# Shaping a minibinder against a VapC toxin

The target is a VapC family toxin from a type II toxin-antitoxin system in Phyllobacteriaceae. The site combines helical surfaces with exposed loops, mixing nonpolar patches with acidic side chains. A 79-residue minibinder faces it with its second helix.

Target sequence: MKGFLVDTSVLSQIAPGRVSDAAAQWFRDNDGSLYLPVVALSEIRQGVARLERMGASRKAETLSLWFEETMAAFSDFLVPISARIALEAGALSDRANAIGKNPGYADILIAATALVSEMPVATRNLRHFKPLGIACLDPLSNVS

Starting binder: SSEERERLRKEYAALLEVLQEKLAGHEAKYEKFDSLVAAMDGDDEDLEEHEERRSAAWTYIFLTGRRVRGVLRKLAELA

Structure prediction before any mutation:
């Protein structure tokens, strides 16, 4: 099924706080086609843990509640890291290094997930993914 | 078999009743949120916090709606 692999930068556009009209529209328009790489869950969990460590307990609780609801809402659309994705991530990491890039490994795993799943990455950080040679878009870049 | 399919439909119908009750409670939560917003004094300095609360409510309606629609899709696939 064709869809979009949504990274944390786009998913956070509907996190607690102000949701722009553009973000709300994009999520509603694409509701049946939105997939999450499991790496995004790790990134959000890290954010909650950081807030707790820094003593921001109310913010951490708010983010954790949203995280639990998000996991439930996307439970049928989570994309795990298969052996094939792990192998592709290794090759992709080497290709990035060969052209002088050193992307974070979370971005490498997201890109490998996108390649194997044959879906573009929806991201606010096009510069992280374009050099990796994968299809990507910023769903909010056309907002004027 | 038709009996096995009917058994699965009954189980999913019970799930849908549970989810419909949860959705109704979710809508009541958002109506309460709107009532709290309407009870604010109309102070323009609080308007941004008001909009932030409405935006958060949108998020939870969207996420809950997605869960309900997922169950309906699974039931339709079994029919």
């Amino acid at each position: 099924m064709k869809g979009f692999l949504v990274d944390t930068s786009v998913l956070s556009q509907i996190a607690p706080g102000r949701v722009s009209d553009a973000a709300a529209q994009w999520f509603r328009d694409n509701d049946g086609s939105l997939y999450l790489p499991v790496v995004a869950l790790s990134e959000i969990r890290q954010g909650v843990a950081r807030l707790e460590r820094m003593g921001a307990s109310r913010k951490a609780e708010t983010l954790s509640l949203w995280f639990e609801e998000t996991m439930a809402a996307f439970s049928d659309f989570l994309v795990p890291i298969s052996a094939r994705i792990a192998l592709e991530a290794g090759a992709l990491s080497d290709r990035a290094n060969a052209i002088g890039k050193n992307p974070g490994y979370a971005d490498i795993l997201i890109a490998a997930t996108a390649l194997v799943s044959e879906m573009p990455v929806a991201t606010r950080n096009l510069r992280h993914f374009k050099p990796l040679g994968i299809a990507c878009l910023d769903p909010l870049s056309n907002v004027s | 078999s038709s009996e096995e399919r009917e058994r699965l439909r009954k189980e999913y119908a019970a799930l849908l009743e549970v989810l419909q009750e949860k959705l109704a409670g979710h809508e009541a939560k958002y109506e309460k949120f709107d009532s709290l917003v309407a009870a604010m004094d109309g102070d323009d300095e609080d308007l941004e916090e008001h909009e932030e609360r409405r935006s958060a409510a949108w998020t939870y309606i969207f996420l809950t709606g997605r869960r309900v629609r997922g169950v309906l899709r699974k039931l339709a696939e079994l029919a």

All structures and outcomes here are computed predictions, with no measured affinities behind them. Each step makes substitutions in the template, the best binder so far, and only an improvement replaces it.

## The nonpolar face of the binder's second helix

What do Glu52Leu, Trp58Tyr and Leu63Phe do together? Glu52 grazes the target's Gly17 and Arg18, Trp58 covers its Ile14, Val19 and Ala24, and Leu63 meets its Glu69, Thr70 and Ala73. The calculation disfavors the trio and yields no reliable pose. Shrinking one nonpolar anchor while enlarging another may spoil the fit.

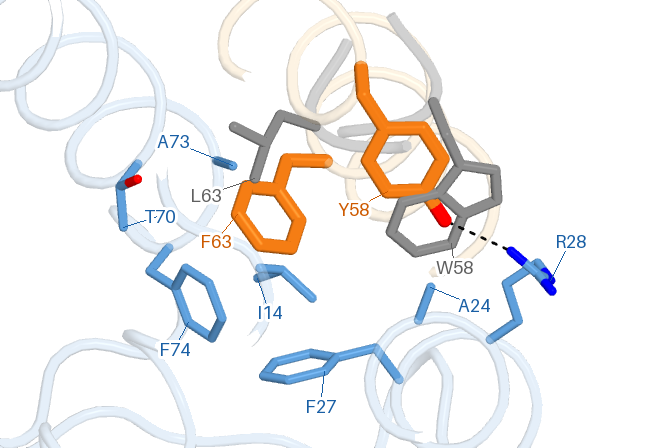
Leu63Phe and Trp58Tyr near target Ile14, Ala24 and Ala73, with old side chains gray, new ones orange and target residues blue. Each close-up shows one of several predicted models, with close polar atoms joined by dashes; the description keeps to bonds found in a majority of the models.

How about Tyr60Pro with Arg73Gln? Tyr60 lies against the target's Trp66 and Glu69, hydrogen bonding to the Trp66 backbone, while Arg73 touches target Phe77. This pair is predicted to diminish binding, and its placement is uncertain. Proline is a natural suspect because it interrupts a helix's backbone hydrogen bonds.

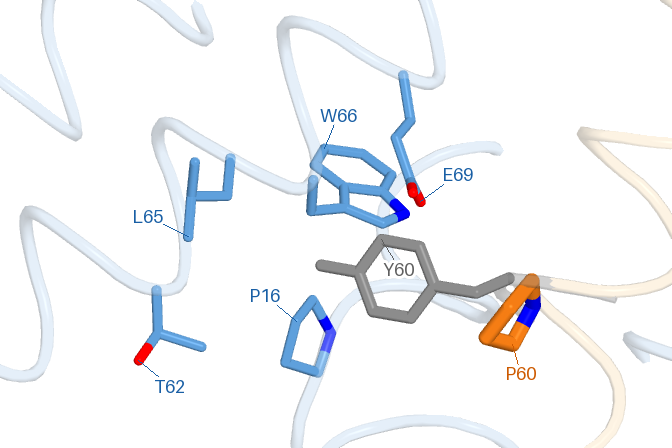
Tyr60Pro beside target Leu65, Trp66 and Glu69.

Where do Phe62His and Arg69Leu lead? Phe62 sits among the target's Ile14, Phe27 and Asp31, and Arg69 forms a salt bridge with that aspartate. The change is expected to hurt, with no dependable pose. It plausibly mismatches both spots, putting a polar ring by nonpolar residues and a hydrocarbon by a charge.

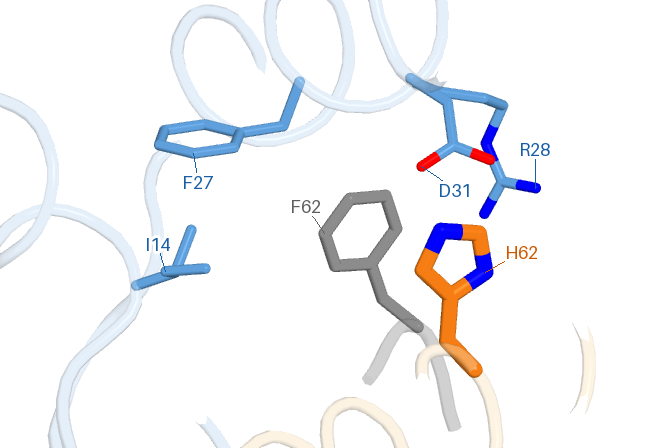
Phe62His, overlaid on the earlier pose, near target Ile14, Phe27 and Asp31.

## Around the target's Asp31 and Ala73

What happens with Tyr60Leu, Leu63Arg and Arg66Lys? Tyr60 and Leu63 line the target helix carrying Trp66 and Ala73. Arg66 pairs with target Asp31, touches Ala73 and Phe74, and hydrogen bonds to the backbone at Asp31, Leu34 and Ala73. The set is disfavored by the calculation, which cannot place it confidently. Lysine keeps the charge but probably cannot reproduce arginine's spread of hydrogen bonds.

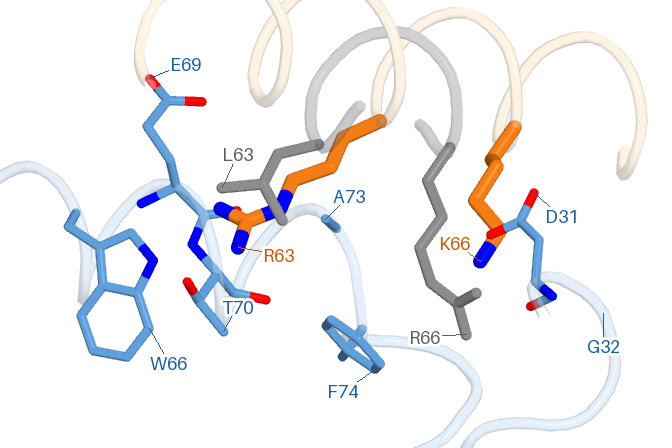
Arg66Lys and Leu63Arg, overlaid on the earlier pose, near target Asp31, Thr70 and Ala73.

And if Leu63Arg comes with Arg66Glu? Both original residues touch target Ala73, and Arg66 also holds target Asp31. Predicted binding diminishes, and no clear pose emerges. Glutamate could repel the aspartate, though burying a charge at position 63 may also cost something.

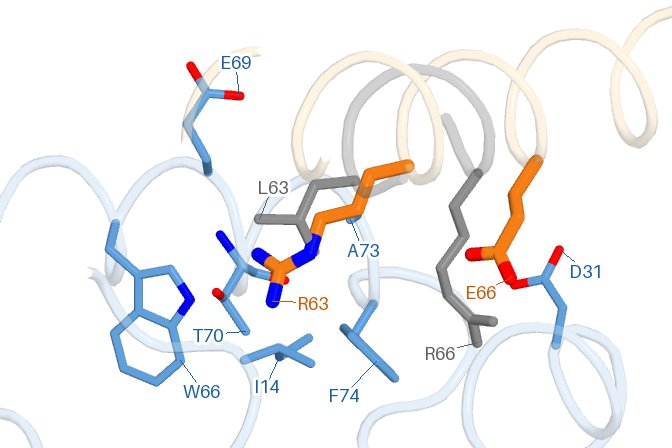
Arg66Glu and Leu63Arg, overlaid on the earlier pose, near target Asp31, Glu69 and Ala73.

What about Thr59Val with Arg66Gly? Thr59 touches target Ile14 and hydrogen bonds to its backbone, while Arg66 spans target Asp31 and Ala73. These substitutions are expected to hurt and leave the pose unresolved. Valine lacks threonine's hydroxyl, and glycine removes the arginine side chain while loosening the helix, so either could be responsible.

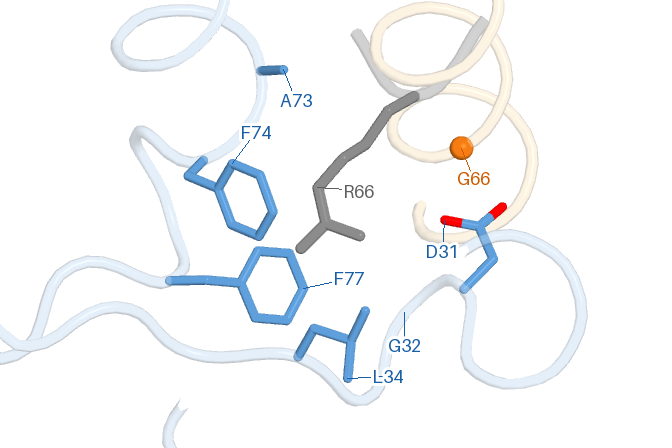
Arg66Gly facing target Asp31, Leu34 and Ala73.

How do Glu52Arg and Thr59Asn fare? Glu52 only skims the target's Gly17 and Arg18, whereas Thr59 bonds to the backbone of its Ile14. The calculation disfavors them, offering no trustworthy pose. Asparagine may have the wrong geometry for that bond, and the new arginine may repel target Arg18.

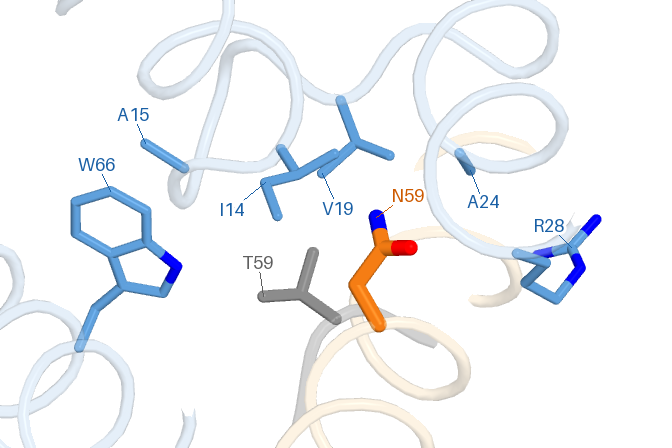
Thr59Asn near target Ile14, Ala15 and Val19.

What comes of Glu52Val, Phe62Leu and Arg66Asn? The old residues respectively brush the target's Gly17 loop, rest by its Ile14 and Phe27, and link its Asp31 and Ala73. Predicted binding is essentially unchanged, so the starting design remains the template.

The binder shifts, however. Val52 skims target Pro16 and Thr62, Leu62 meets target Ile14, Ala24 and Arg28, and Asn66 hydrogen bonds to the target backbone from Gly32 to Leu34. Binder Ser55 loses target Arg18 and Val19, while binder Ala56 and Leu63 gain nonpolar contacts. The gains seem to offset the losses.

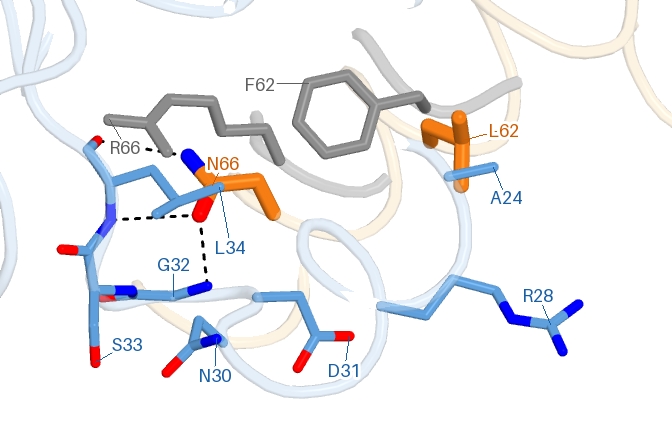
Arg66Asn and Phe62Leu, with the old binder overlaid on the new pose, near target Ala24, Arg28 and Gly32.

What is the effect of Thr59Phe and Arg66Trp? Thr59 bonds to the target backbone at Ile14, and Arg66 does so around Asp31 and Ala73. The aromatic pair is predicted to diminish binding, without a settled pose. Large rings may crowd these spots while giving up their polar links.

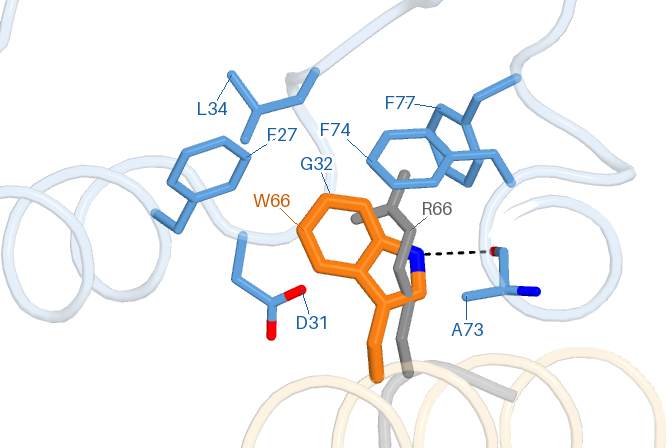
Arg66Trp near target Asp31, Ala73 and Phe74.

## Along the target's Trp66–Phe74 helix

How does Glu52Arg behave alongside Leu63Trp? Glu52 lies at the edge by target Arg18, and Leu63 nestles against target Glu69, Thr70 and Ala73. The calculation disfavors this combination and leaves its position in doubt. Tryptophan may be too bulky here, although Glu52Arg has already appeared in one disfavored design.

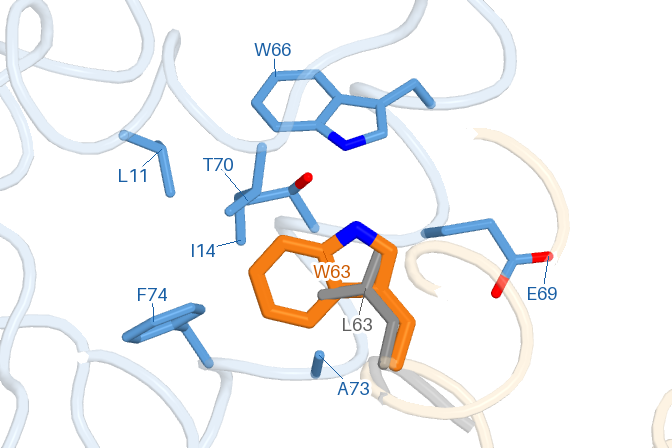
Leu63Trp near target Trp66, Thr70 and Ala73.

What follows from Leu63Gln and Arg69Asn? Leu63 supplies nonpolar contact around target Ala73, and Arg69 supplies a positive partner for target Asp31. The pair is expected to hurt, and the modelled arrangement is unreliable. Neutral amides probably serve neither role well.

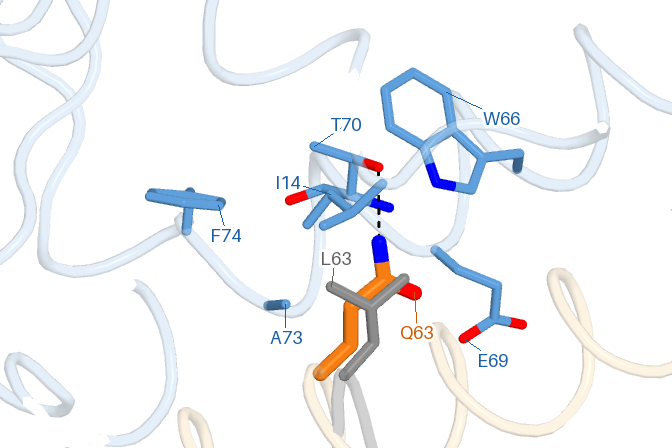
Leu63Gln near target Glu69, Thr70 and Ala73.

What if the substitutions are Leu63Phe and Arg66Lys? The original residues flank target Ala73, with Arg66 also reaching target Asp31. Predicted binding falls, with no convincing pose. Each swap preserves chemical class, which suggests that shape matters for at least one of them.

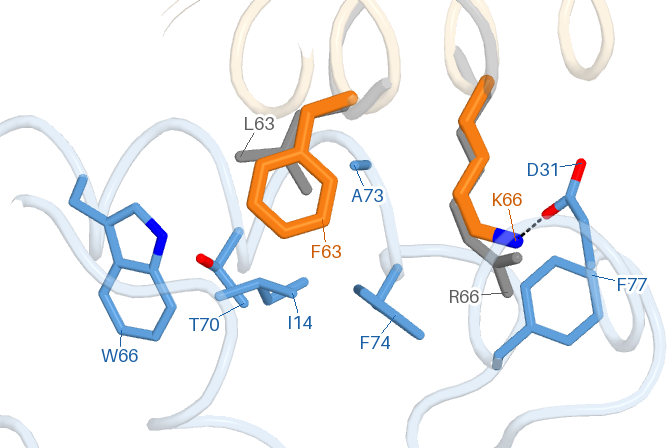
Arg66Lys and Leu63Phe near target Asp31, Ala73 and Phe74.

How does the site respond to Leu63Lys with Arg67Trp? Leu63 touches the target's Glu69, Thr70 and Ala73, while Arg67 pairs with that glutamate and contacts target Ala72 and Ala73. The variant is disfavored by the calculation and has no secure placement. Every Leu63 replacement so far belongs to a disfavored design, hinting that a medium nonpolar residue fits, though none comes alone.

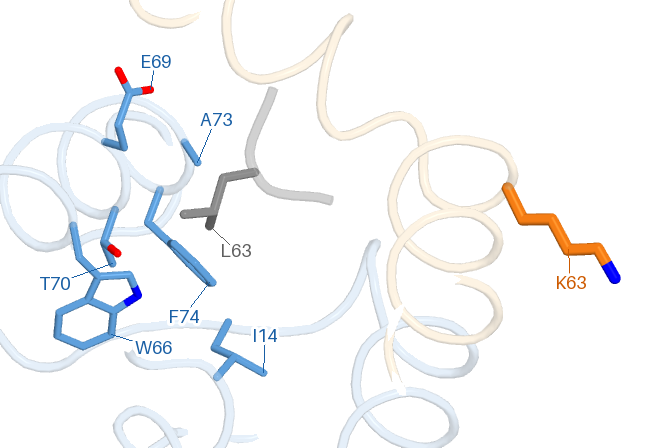
Leu63Lys, overlaid on the earlier pose, near target Glu69, Thr70 and Ala73.

What do Tyr60Glu and Phe62Met bring? Tyr60 leans on target Trp66 and Glu69, and Phe62 on target Ile14, Phe27 and Asp31. They are predicted to diminish binding, and the pose is again uncertain. The new glutamate may repel target Glu69, and flexible methionine may fill the ring's space poorly.

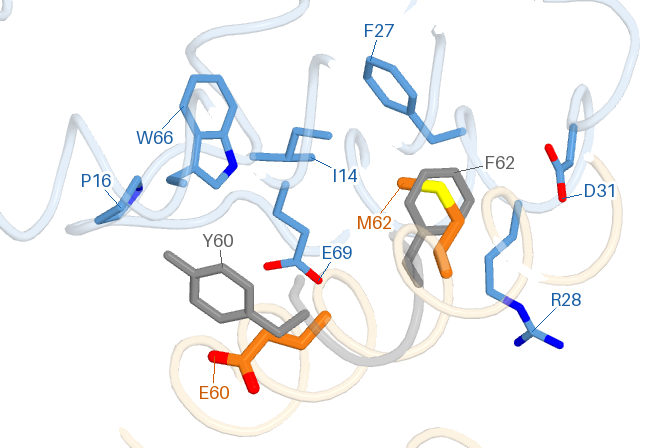
Phe62Met and Tyr60Glu near target Ile14, Phe27, Trp66 and Glu69.

## The target's Pro16–Val19 loop and the opposite rim

What changes with Glu52Ala and Ala56Thr? Both original residues make only glancing contact with target Gly17, and Glu52 also brushes target Arg18. The pair is predicted to boost binding and becomes the template.

Ala52 still just grazes Gly17, but Thr56 rests against target Pro16 and hydrogen bonds to the Gly17 backbone. Binder Ser55 trades its packing against target Arg18 and Val19 for contact with Gly17 and a bond to the Arg18 backbone. Small hydroxyl-bearing residues seem to suit this loop's exposed backbone, though the two substitutions share the credit.

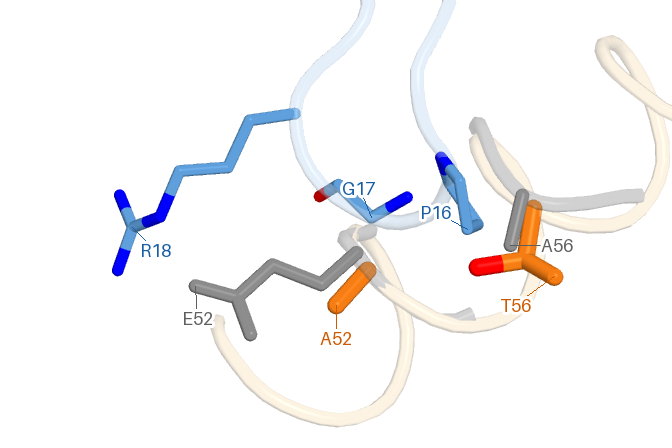
Ala56Thr and Glu52Ala beside target Pro16, Gly17 and Arg18.

What results from Thr56Ile, Tyr60Asn and Arg67His? Thr56 holds the target's Pro16 and Gly17, Tyr60 its Trp66 and Glu69, and Arg67 its Glu69, Ala72 and Ala73. The calculation strongly favors this trio, making it the new template.

Ile56 touches Pro16 and Gly17 without the hydrogen bond, Asn60 has no persistent partner, and His67 keeps only Ala72. Meanwhile Lys22, on the binder's first helix, forms a salt bridge with target Glu69. Removing arginine may free that glutamate for lysine, but the contacts alone do not explain so large a gain.

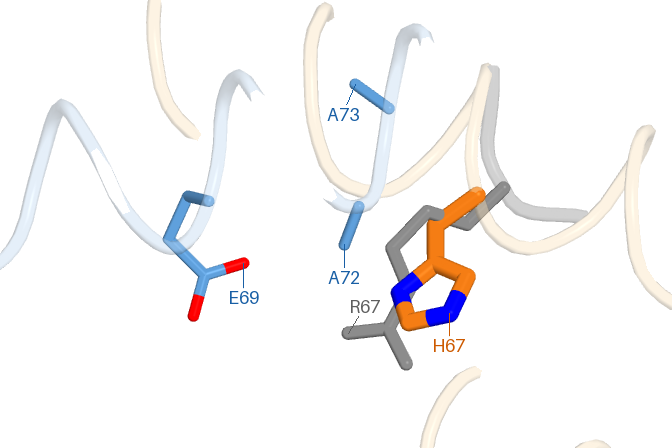
Arg67His near target Glu69, Ala72 and Ala73.

Where do Ser55Asn and His67Tyr take the design? Ser55 touches target Gly17 and bonds to the backbone of target Arg18 and Val19, while His67 rests on target Ala72. This is expected to hurt greatly, so the template stays.

Tyr67 keeps Ala72, and Asn55 engages target Val19 and Asp21. Binder Trp58 moves from target Ile14 and Val19 toward Phe27 and Arg28, and binder Ile56 loses target Pro16. A new salt bridge between binder Glu49 and target Arg18 apparently cannot compensate. The larger asparagine may pry the loop away, although tyrosine could contribute too.

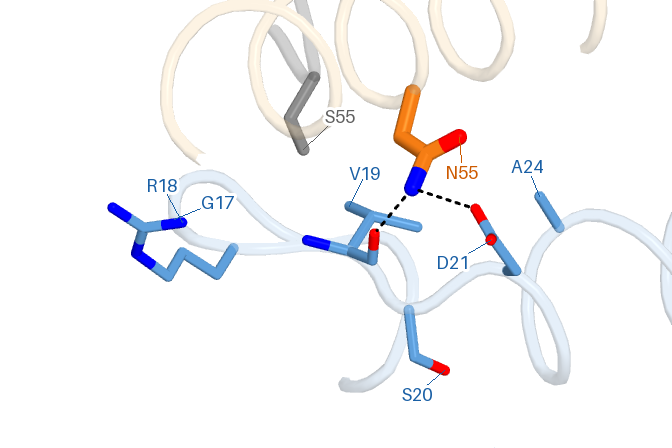
Ser55Asn beside target Gly17, Arg18, Val19 and Asp21.

What happens when Ile56Thr and Asn60Tyr restore earlier residues? Ile56 lies against target Pro16 and Gly17, and Asn60 has no lasting contact. The reversal is favored by the calculation and is carried forward as the template.

Thr56 regains its bond to the Gly17 backbone, while Tyr60 covers target Leu65, Trp66 and Glu69 and bonds to the Trp66 backbone. These contacts probably explain the gain. This design also differs from the Glu52Ala and Ala56Thr template only by Arg67His, which isolates histidine as the source of the large predicted improvement between them.

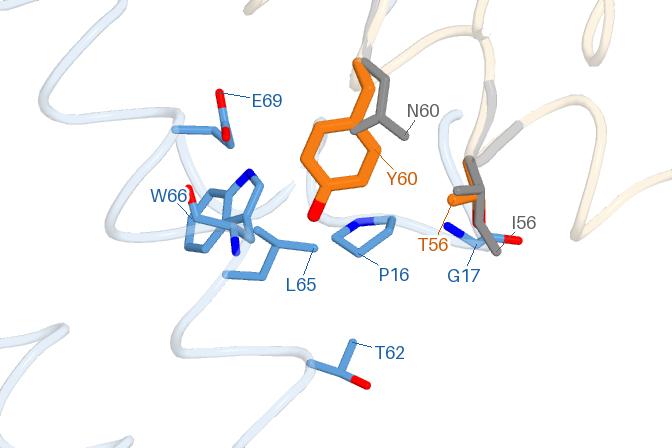
Asn60Tyr and Ile56Thr near target Pro16, Gly17, Leu65 and Trp66.

## The patch around the target's Phe27

How do Phe62Leu and Arg66Ser play out? Phe62 contacts target Ile14, Phe27 and Asp31, while Arg66 grips target Asp31, Ala73 and Phe74. They are predicted to diminish binding sharply and are not kept.

The binder shifts, taking Leu62 to target Ala24 and Arg28 and leaving Ser66 with only faint contacts. Its first helix gains contacts with target Ala72, Asp76 and Phe77, but binder Lys22 loses its salt bridge and Ser55 loses part of its hold on the loop. Serine may be too short to anchor a shifted pose as asparagine did, though the two designs differ elsewhere too.

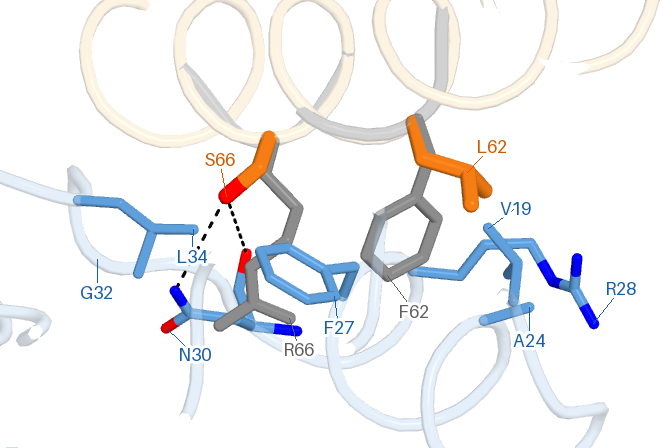
Arg66Ser and Phe62Leu, with the old binder overlaid on the new pose, near target Ala24, Phe27 and Arg28.

## What this target wants from a binder

The best design carries Glu52Ala, Ala56Thr and Arg67His. The calculation strongly favors it over the start and models its interface with confidence.

Final binder: SSEERERLRKEYAALLEVLQEKLAGHEAKYEKFDSLVAAMDGDDEDLEEHEARRSTAWTYIFLTGRHVRGVLRKLAELA

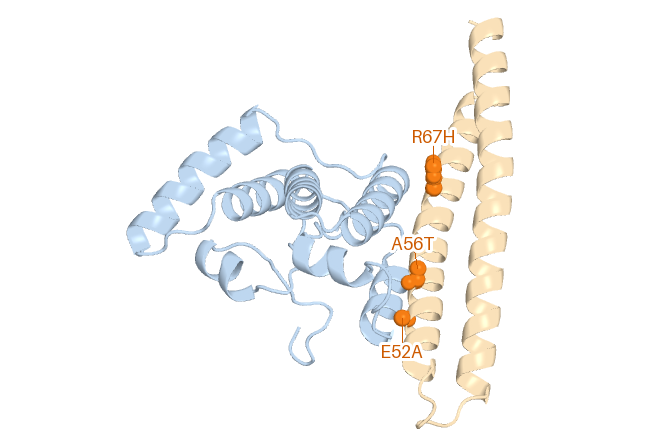
The final complex, with the target pale blue, the binder pale orange and side chains that differ from the start as orange spheres.

The predictions favor a nonpolar center of binder Trp58, Phe62 and Leu63, spanning the target from Ile14 and Phe27 to Ala73, with binder Tyr60 against target Trp66. Along the target's Ile14–Val19 stretch, they favor small residues: Ala52 for close approach, and Ser55, Thr56 and Thr59 for hydrogen bonds to the backbone.

Positive binder residues meet the target's acids, with Arg66 and Arg69 at Asp31, Lys22 at Glu69 and Arg73 at Asp76. Yet a salt bridge is not automatically the best choice, since histidine is favored over arginine at binder position 67.

Because substitutions come in groups, the cautions are less specific. The predictions argue against proline within the contact helix, acids facing target Asp31 or Glu69, bulky or polar replacements for Leu63, larger residues at binder positions 55 and 59, and giving up Arg66 without replacing its backbone hydrogen bonds.